Scientist: Which surface does this 80-residue minibinder cover? Its target is a LytR/AlgR family response regulator transcription factor from an uncultured Acetatifactor species.

Target: MRIAIVDDDTGFIKKVETVIEDYCRKAGEAATVRLFSDGGILLEGPGQERGYDAYILDVEMPRLDGLELARRIREREEDADIIFLSSFAKYALPAYKVRAYDYIMKERYRAEIPAVLDRIRAEKQRRNQEDYYTIQTASMMERLPIDEIRYLTKEKKYVIFYGKEGQMARERTTLEKVYEKLPHERFLYVNKGCIINMKHIIGLKNEIVTLDNKVEHVISRLMAPDVRKEVARCFGKMKW

Starting binder: SDYDVTEEERKEFEAAVDRILEVMKDAEPQEQYIMHKVLTAGKRMKKLRKDIVKVVKKYKDKEDIKKEMRKLAKKYFPDL

In silico complex, binder last:
């Protein structure tokens, strides 16, 4: 994780860095922490890097306060995860209005910094898993675009991944293990031997689902109500 | 999942948040801090999100809304 910390209290900023490094070590994650005593240095100095996984900002700082700094960060990174770490409760609602991810009192930093980073890490990990399915062995890695997968079947000792034009990959594993690594809001079992990608459904009639590659799959009688429910949910929802 | 919302649910929650922010703007700083925690958690927690919307739908008076939001805050964040 790449984290920027902006606070003019240099002693405190080092304490926060230590908490972050301890969290990342325990989570098995590499930590890159950049410390800034002044927000202007973050914006315009030699360290004007972008794309930090989190920005941890003090509110009351000389020259450029944390609320104004947050606004300027958003001008260049609309979806930045900004966390305020402050001695003052009175800025909490102004911080909400600038779409802060969280507002943390400095007295609670030891508990709350790990908790907020864990939430951010889990969200980013989920988004990455939603983009690609990874096949990994001791000697190779293959990444499949999830949107290209139409369905999966178990065939002997292999799970076969089918795309628009046929087999796109295979993995020596179980359907259950593959299903655990797929986004369940998009993939579901239609029977014991088959998992479908709901994005590619073009027809659902009786107990037969038709995919956009013209392949038909029989829905087991026991699963049919759940399949209808999940298909309706999938097409009727938006993410936050 | 708790992150999956319809557009209607999202707009409903955002409207409730706007009302609560207006109601709480003159609250004591510690209470504003707790409200930030409650409202951001509402984006992640479906049960809390629904409870927040219920308060704004059921109560019209500013002081009633404050009272009910304090109850929610104590329920979900009792150590603050």
């Amino acid at each position: 994780m790449r984290i920027a910390i902006v606070d003019d209290d240099t002693g405190f900023i080092k304490k926060v860095e230590t908490v972050i490094e301890d969290y990342c070590r325990k989570a098995g994650e590499a930590a890159t922490v950049r410390l800034f005593s002044d927000g202007g240095i973050l914006l315009e100095g030699p360290g004007q890097e972008r794309g930090y996984d989190a920005y941890i900002l003090d509110v009351e700082m000389p020259r450029l306060d944390g609320l104004e700094l947050a606004r300027r960060i958003r001008e260049r990174e609309e979806d930045a995860d900004i966390i305020f770490l402050s001695s003052f409760a009175k800025y909490a609602l102004p911080a909400y209005k600038v779409r802060a991810y969280d507002y943390i009192m400095k007295e609670r930093y030891r508990a709350e910094i790990p908790a907020v980073l864990d939430r951010i890490r889990a969200e980013k990990q989920r988004r990455n898993q939603e983009d690609y399915y990874t096949i990994q062995t001791a000697s190779m890695m293959e990444r499949l675009p999830i949107d290209e997968i139409r369905y999966l079947t178990k065939e002997k000792k292999y799970v076969i991944f089918y795309g628009k034009e046929g087999q796109m990959a295979r993995e020596r594993t179980t359907l259950e293990k593959v299903y655990e690594k797929l986004p369940h809001e998009r993939f579901l079992y239609v029977n014991k031997g088959c998992i479908i990608n709901m994005k590619h459904i073009i027809g659902l009639k009786n107990e037969i689902v038709t995919l956009d590659n013209k392949v038909e799959h029989v829905i087991s009688r026991l699963m049919a109500p759940d399949v209808r429910k999940e298909v309706a949910r999938c097409f009727g929802k938006m993410k936050w | 999942s708790d992150y999956d919302v319809t557009e209607e649910e999202r707009k409903e929650f955002e409207a409730a948040v706007d009302r609560i922010l207006e109601v709480m703007k003159d609250a004591e700083p510690q209470e504003q801090y707790i409200m930030h925690k409650v409202l951001t958690a509402g984006k992640r927690m479906k049960k809390l999100r629904k409870d927040i919307v219920k308060v704004v739908k059921k109560y019209k008076d500013k002081e009633d809304i404050k009272k009910e939001m304090r109850k929610l805050a104590k329920k979900y964040f009792p150590d603050l």

Colleague: It covers the target's helix around Tyr96, the strand around Tyr103 and the tail ending in Trp240. Every structure and binding outcome here is computed from a model, not measured.

Scientist: The starting design is our incumbent, the one to beat. Is the binder swap D4Y a downgrade?

Colleague: No, it is a predicted lateral move. In the binder's opening loop, Asp4 only grazes the target's Glu185 and tail. Tyrosine settles against Glu185 without evident benefit, so the incumbent stays.

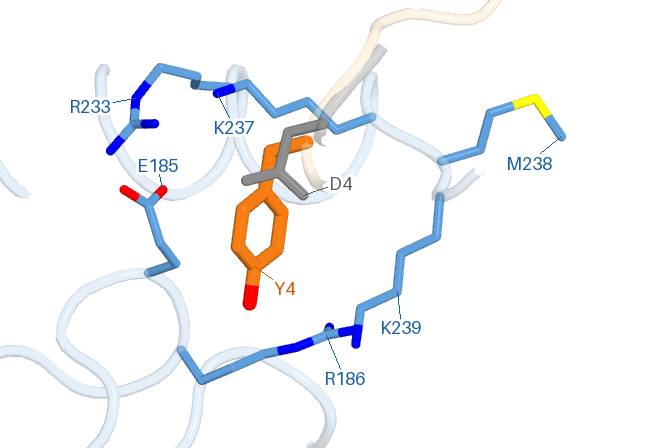
D4Y, with the old side chain gray, the new one orange, and target residues including Glu185 and Lys237 blue. Dashes in these pictures mark polar contacts in a single prediction; some don't hold up in repeat predictions, and the text doesn't count them.

Scientist: Do E14W, H36Y and L80Y together improve affinity?

Colleague: No, predicted affinity drops sharply. Trp14 reaches target Tyr96 and Trp240, and terminal Tyr80 hydrogen-bonds to target Glu112. In helix 2, however, Tyr36 shifts a hydrogen bond from the target's Ala92 backbone to Ala100 and leaves Ala95, while binder Thr40 loses Tyr96. No single swap can be blamed.

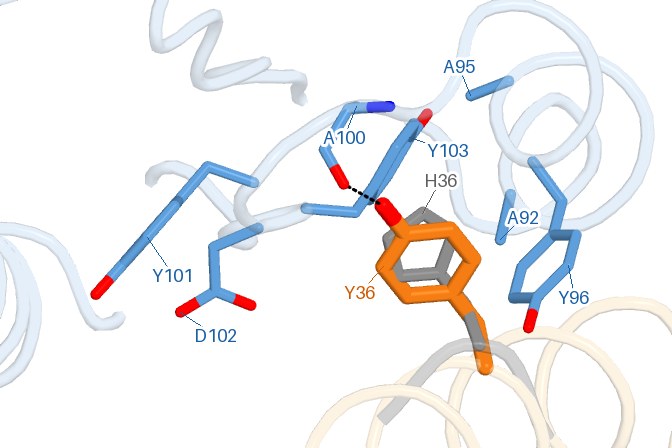
H36Y among target Ala92, Ala95, Tyr96 and Ala100.

Scientist: With D4K, P29L and R49I, does the binder hold on as well?

Colleague: No, it is expected to hold far less well. Lys4 finds no steady partner, Leu29 loses target Ala89, and Ile49 in helix 3 only skims target Trp240, where arginine rested. Binder Arg44 gains a salt bridge to target Glu123, apparently too little compensation.

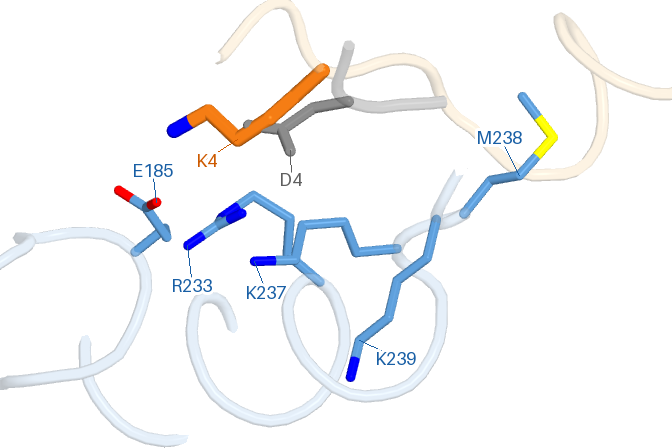
D4K near target Glu185, Lys237 and Lys239.

Scientist: How does P29E bind compared with the incumbent?

Colleague: More weakly, by prediction. Both residues touch target Ala89 and Lys90, so the contacts don't explain it. Proline's rigid ring may suit this early part of helix 2.

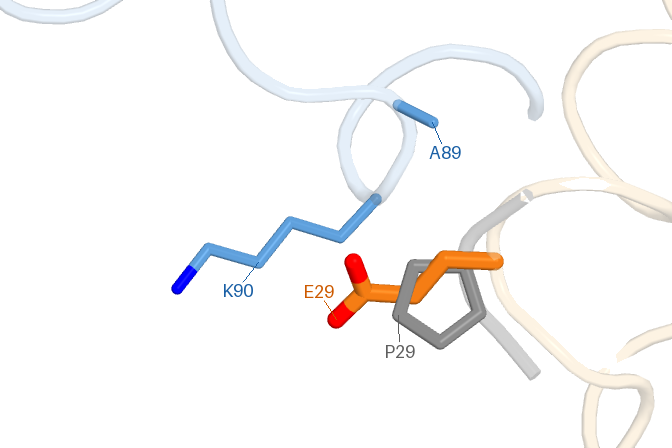
P29E beside target Ala89 and Lys90.

Scientist: In what direction, if any, does H36F move binding?

Colleague: Upward in the model, making this the new incumbent. Histidine's hydrogen bond to the target's Ala92 backbone goes, but phenylalanine still nestles against Ala92, Ala95, Tyr96, Asp102 and Tyr103, and adds Ala100. Binder Tyr3 also meets target Arg126. A pocket rich in alanines and aromatics probably prefers a wholly nonpolar ring, which neither histidine nor tyrosine offers.

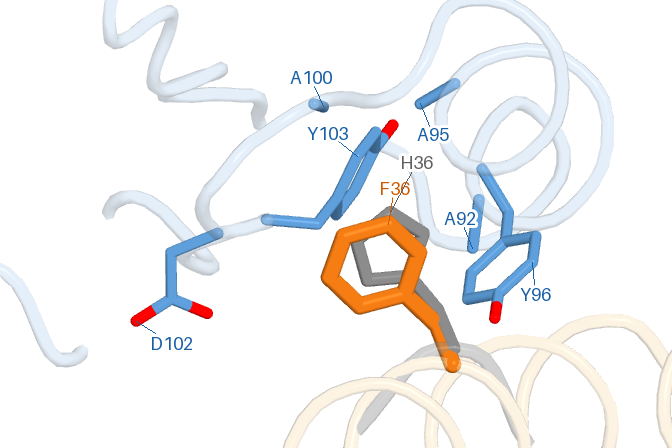
H36F among target Ala92, Ala95, Tyr96, Ala100 and Tyr103.

Scientist: Should Y3L count as a downgrade?

Colleague: No, the prediction is essentially level, and Tyr3 stays. This loop tyrosine leans on target Arg126 and has a backbone hydrogen bond to Trp240. Leucine merely brushes both, suggesting those contacts are dispensable.

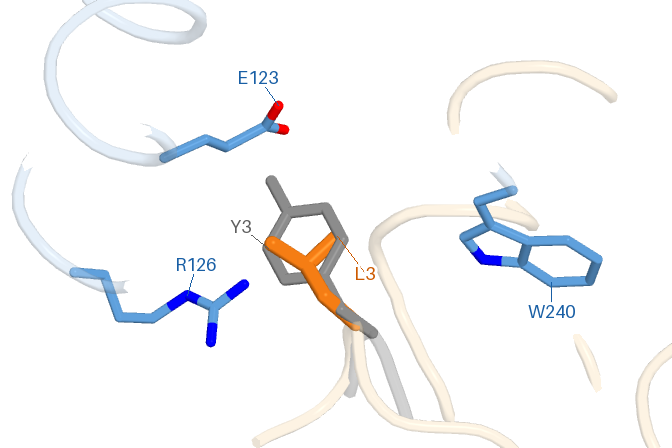
Y3L near target Arg126 and Trp240.

Scientist: Does a round of V5D, P29D and R44Y raise affinity?

Colleague: No, computed affinity falls steeply. Asp5 loses valine's backbone hydrogen bond to target Met238 and its contact with Trp240. Asp29 keeps proline's neighbors, while Tyr44 leaves target Arg119. A loosened target tail may contribute, as may the missing proline.

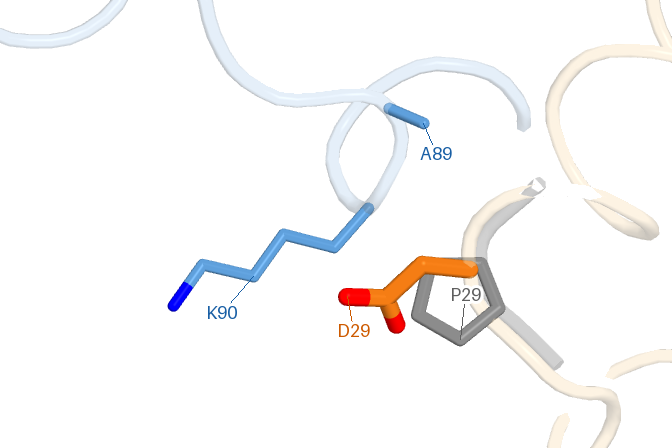
P29D beside target Ala89 and Lys90.

Scientist: Does the binder hold on as well with E14D, V17A and M45K?

Colleague: Yes, and even better in the prediction, so all three join the incumbent. In helix 1, the shorter Asp14 hydrogen-bonds to target Trp240, which glutamate hardly met. Ala17 retains target Tyr96, and binder Leu21 gains target Lys97. Loop position 45 has no steady contact either way. The hydrogen bond plausibly helps, but no swap is isolated.

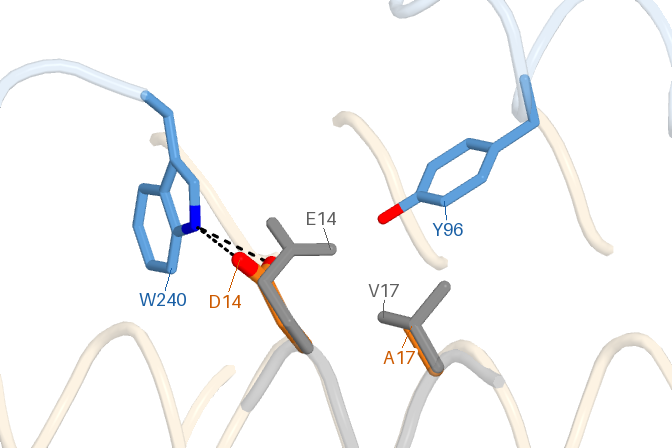
V17A and E14D with target Tyr96 and Trp240.

Scientist: How does a variant with E7F, F13Y and R44I compare?

Colleague: It is modelled to bind more weakly. Phe7 loses glutamate's contacts with target Gly236 and Met238, including a backbone hydrogen bond, while Tyr13 keeps target Trp240. Ile44 removes a positive charge near target Arg119, but also most of that contact.

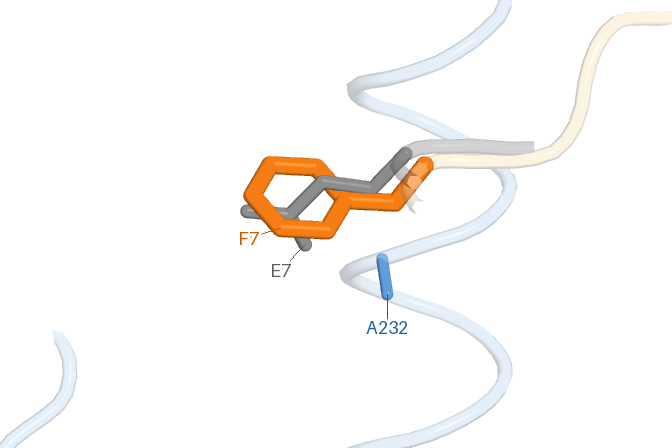
E7F near target Ala232, with the old binder laid onto the new pose.

Scientist: Which way, if any, does F13I alone move binding?

Colleague: Downward, by prediction. Phe13 in helix 1 lies against target Trp240, whereas isoleucine has no steady partner. Binder Glu7 and Arg10 also lose target Gly236 and Met238, respectively. The broad ring probably helps seat the tail.

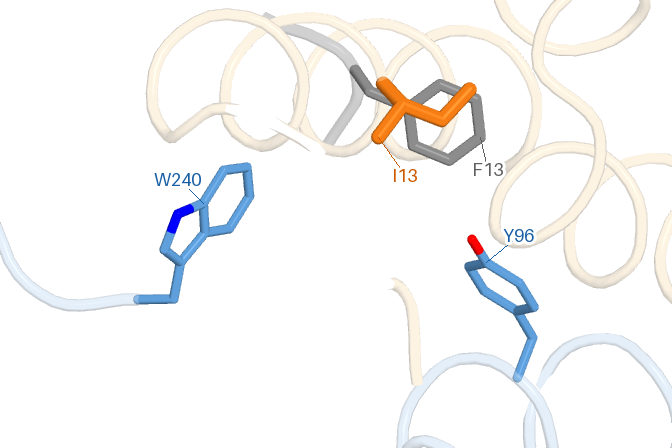
F13I with target Tyr96 and Trp240.

Scientist: Is Y3D a step down?

Colleague: No, it is a computed step sideways, leaving the incumbent unchanged. Aspartate gives up target Arg126, and the binder trades some tail contacts for others. As with leucine, position 3 appears tolerant.

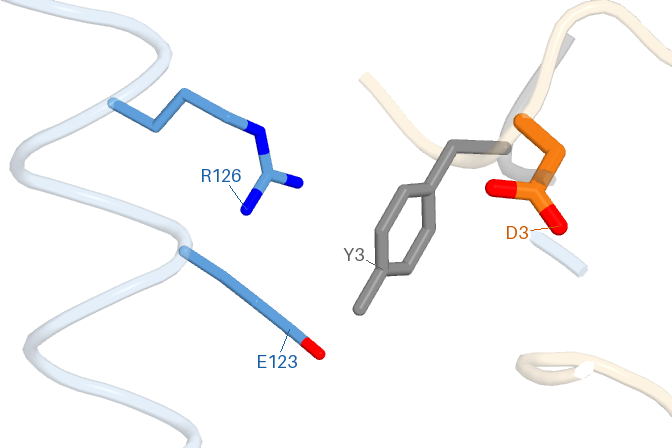
Y3D near target Glu123 and Arg126.

Scientist: Do A17N, K43M and R49M improve affinity?

Colleague: No, predicted affinity drops. All three keep their partners among target Tyr96 and Trp240, and Asn17 adds a hydrogen bond to Tyr96, so local contacts don't explain it. Farther off, binder Glu7 loses target Gly236, but that also happens harmlessly with Y3D.

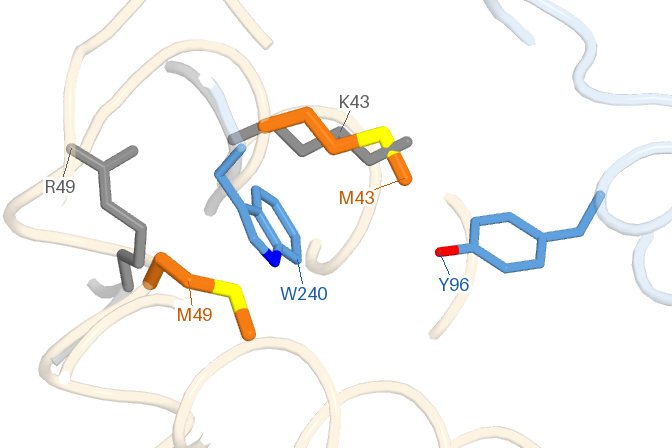
K43M and R49M with target Tyr96 and Trp240.

Scientist: Is the hold as good with E8Y, R10D and R49L?

Colleague: No, the modelled hold is weaker. Position 8 has no steady contact before or after. Asp10 loses target Met238 and Trp240, and Leu49 also loses Trp240. Arginine's long, flat-tipped side chain may suit that aromatic ring better.

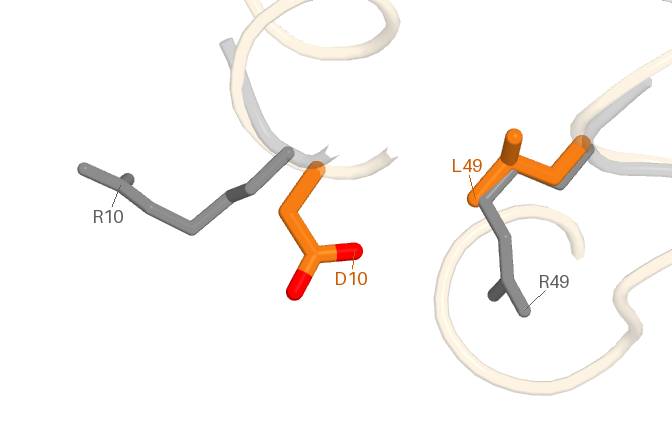
R10D and R49L, with the old binder laid onto the new pose and no target residue close enough to draw.

Scientist: Describe binding with T6Q, K37N and L39Y.

Colleague: It is predicted to be much weaker. In helix 2, Lys37 forms salt bridges with target Asp102 and Glu112 and hydrogen-bonds to the Tyr103 backbone. Short, neutral asparagine loses all of that, the likeliest cause, though not isolated. Gln6 sheds only faint contacts, and Tyr39 keeps target Tyr96.

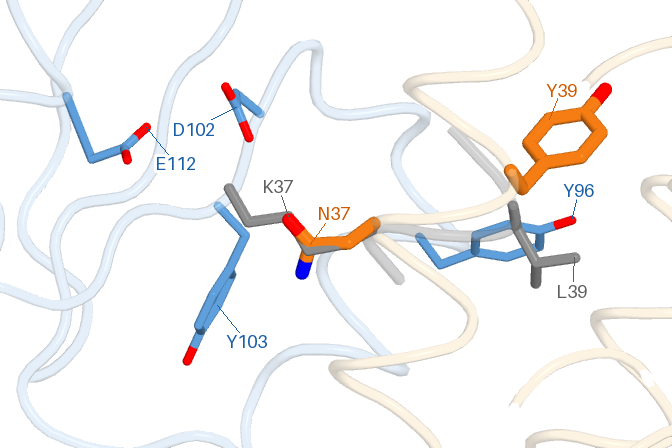
K37N and L39Y with target Tyr96, Asp102, Tyr103 and Glu112.

Scientist: Where does a round of F13A, Y33G and R44Y take binding?

Colleague: Far downward in the model. Tyr33 spans target Ala89, Tyr103 and Met105; glycine abandons them and may destabilize helix 2. Ala13 still meets target Trp240 but has no ring, and Tyr44 trades target Arg119 for Tyr101. Their shares cannot be separated.

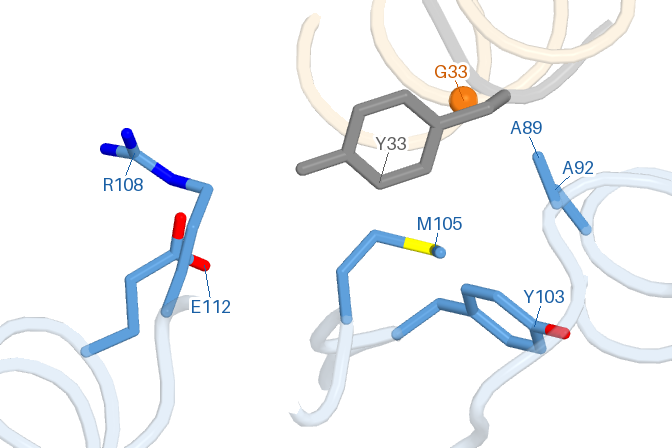
Y33G with target Ala89, Tyr103 and Met105.

Scientist: Are E7L, K43W and R49V a downgrade?

Colleague: Yes, a predicted downgrade. Leu7 keeps the backbone bond to target Gly236, Val49 keeps target Trp240, and Trp43 adds target Arg99 and a hydrogen bond to Tyr96. The cost may lie elsewhere: binder Asp14 loses its bond to Trp240, and binder Arg10 approaches the like-charged Arg99.

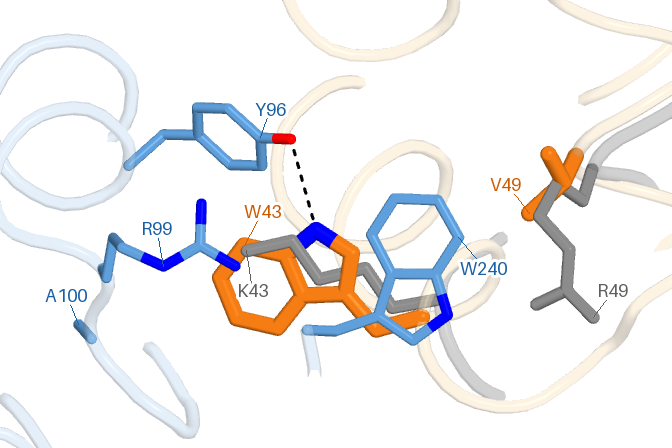
K43W and R49V with target Tyr96, Arg99 and Trp240.

Scientist: Do F13M, Q32W and L39M raise affinity?

Colleague: No, computed affinity falls. In helix 2, Trp32 keeps target Leu93 and adds Lys90, while Met39 retains target Tyr96. Met13 loses target Trp240, echoing F13I and possibly explaining the drop.

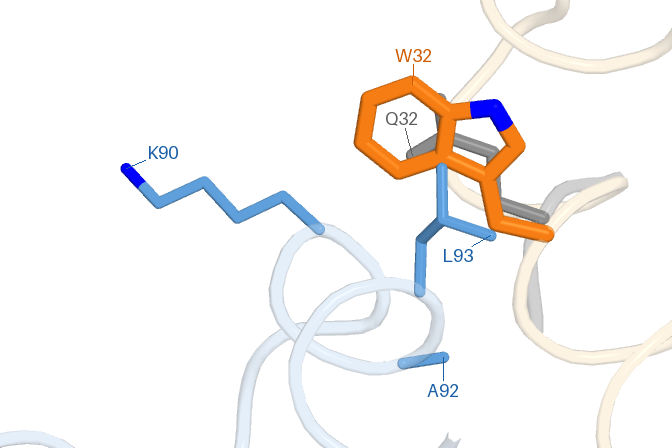
Q32W with target Lys90, Ala92 and Leu93.

Scientist: Which design is best overall?

Colleague: The incumbent carrying E14D, V17A, H36F and M45K, predicted to bind far better than the start, with a confidently modelled interface.

Its sequence: SDYDVTEEERKEFDAAADRILEVMKDAEPQEQYIMFKVLTAGKRKKKLRKDIVKVVKKYKDKEDIKKEMRKLAKKYFPDL

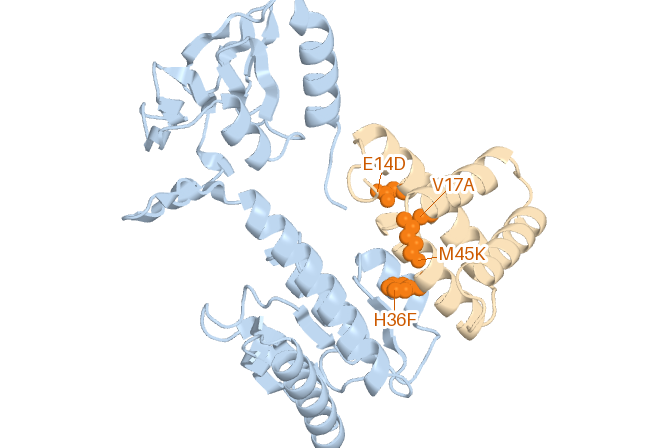
The whole final complex, with the target pale blue, the binder pale orange and side chains differing from the start as orange spheres.

Scientist: What does this target want from a binder?

Colleague: The predictions favor a nonpolar ring at binder position 36, between target Tyr96 and Tyr103, with Phe13 against target Trp240 and proline at 29. Single swaps support each of these.

Combined swaps suggest, less firmly, an aromatic at 33, lysine at 37 for target Asp102 and Glu112, and a small residue at 17 beside target Tyr96. Around the target's Trp240, they favor binder Val5, Arg10, Arg49 and a short hydrogen-bonding Asp14.

Binder positions 3 and 4 look tolerant. The predictions discourage removing the rings at 13 and 33, neutralizing 37, or placing acids at 5, 10 or 29. They also caution against adding bulk just to gain contacts: every round that introduces tryptophan has weaker predicted binding, though always alongside other swaps.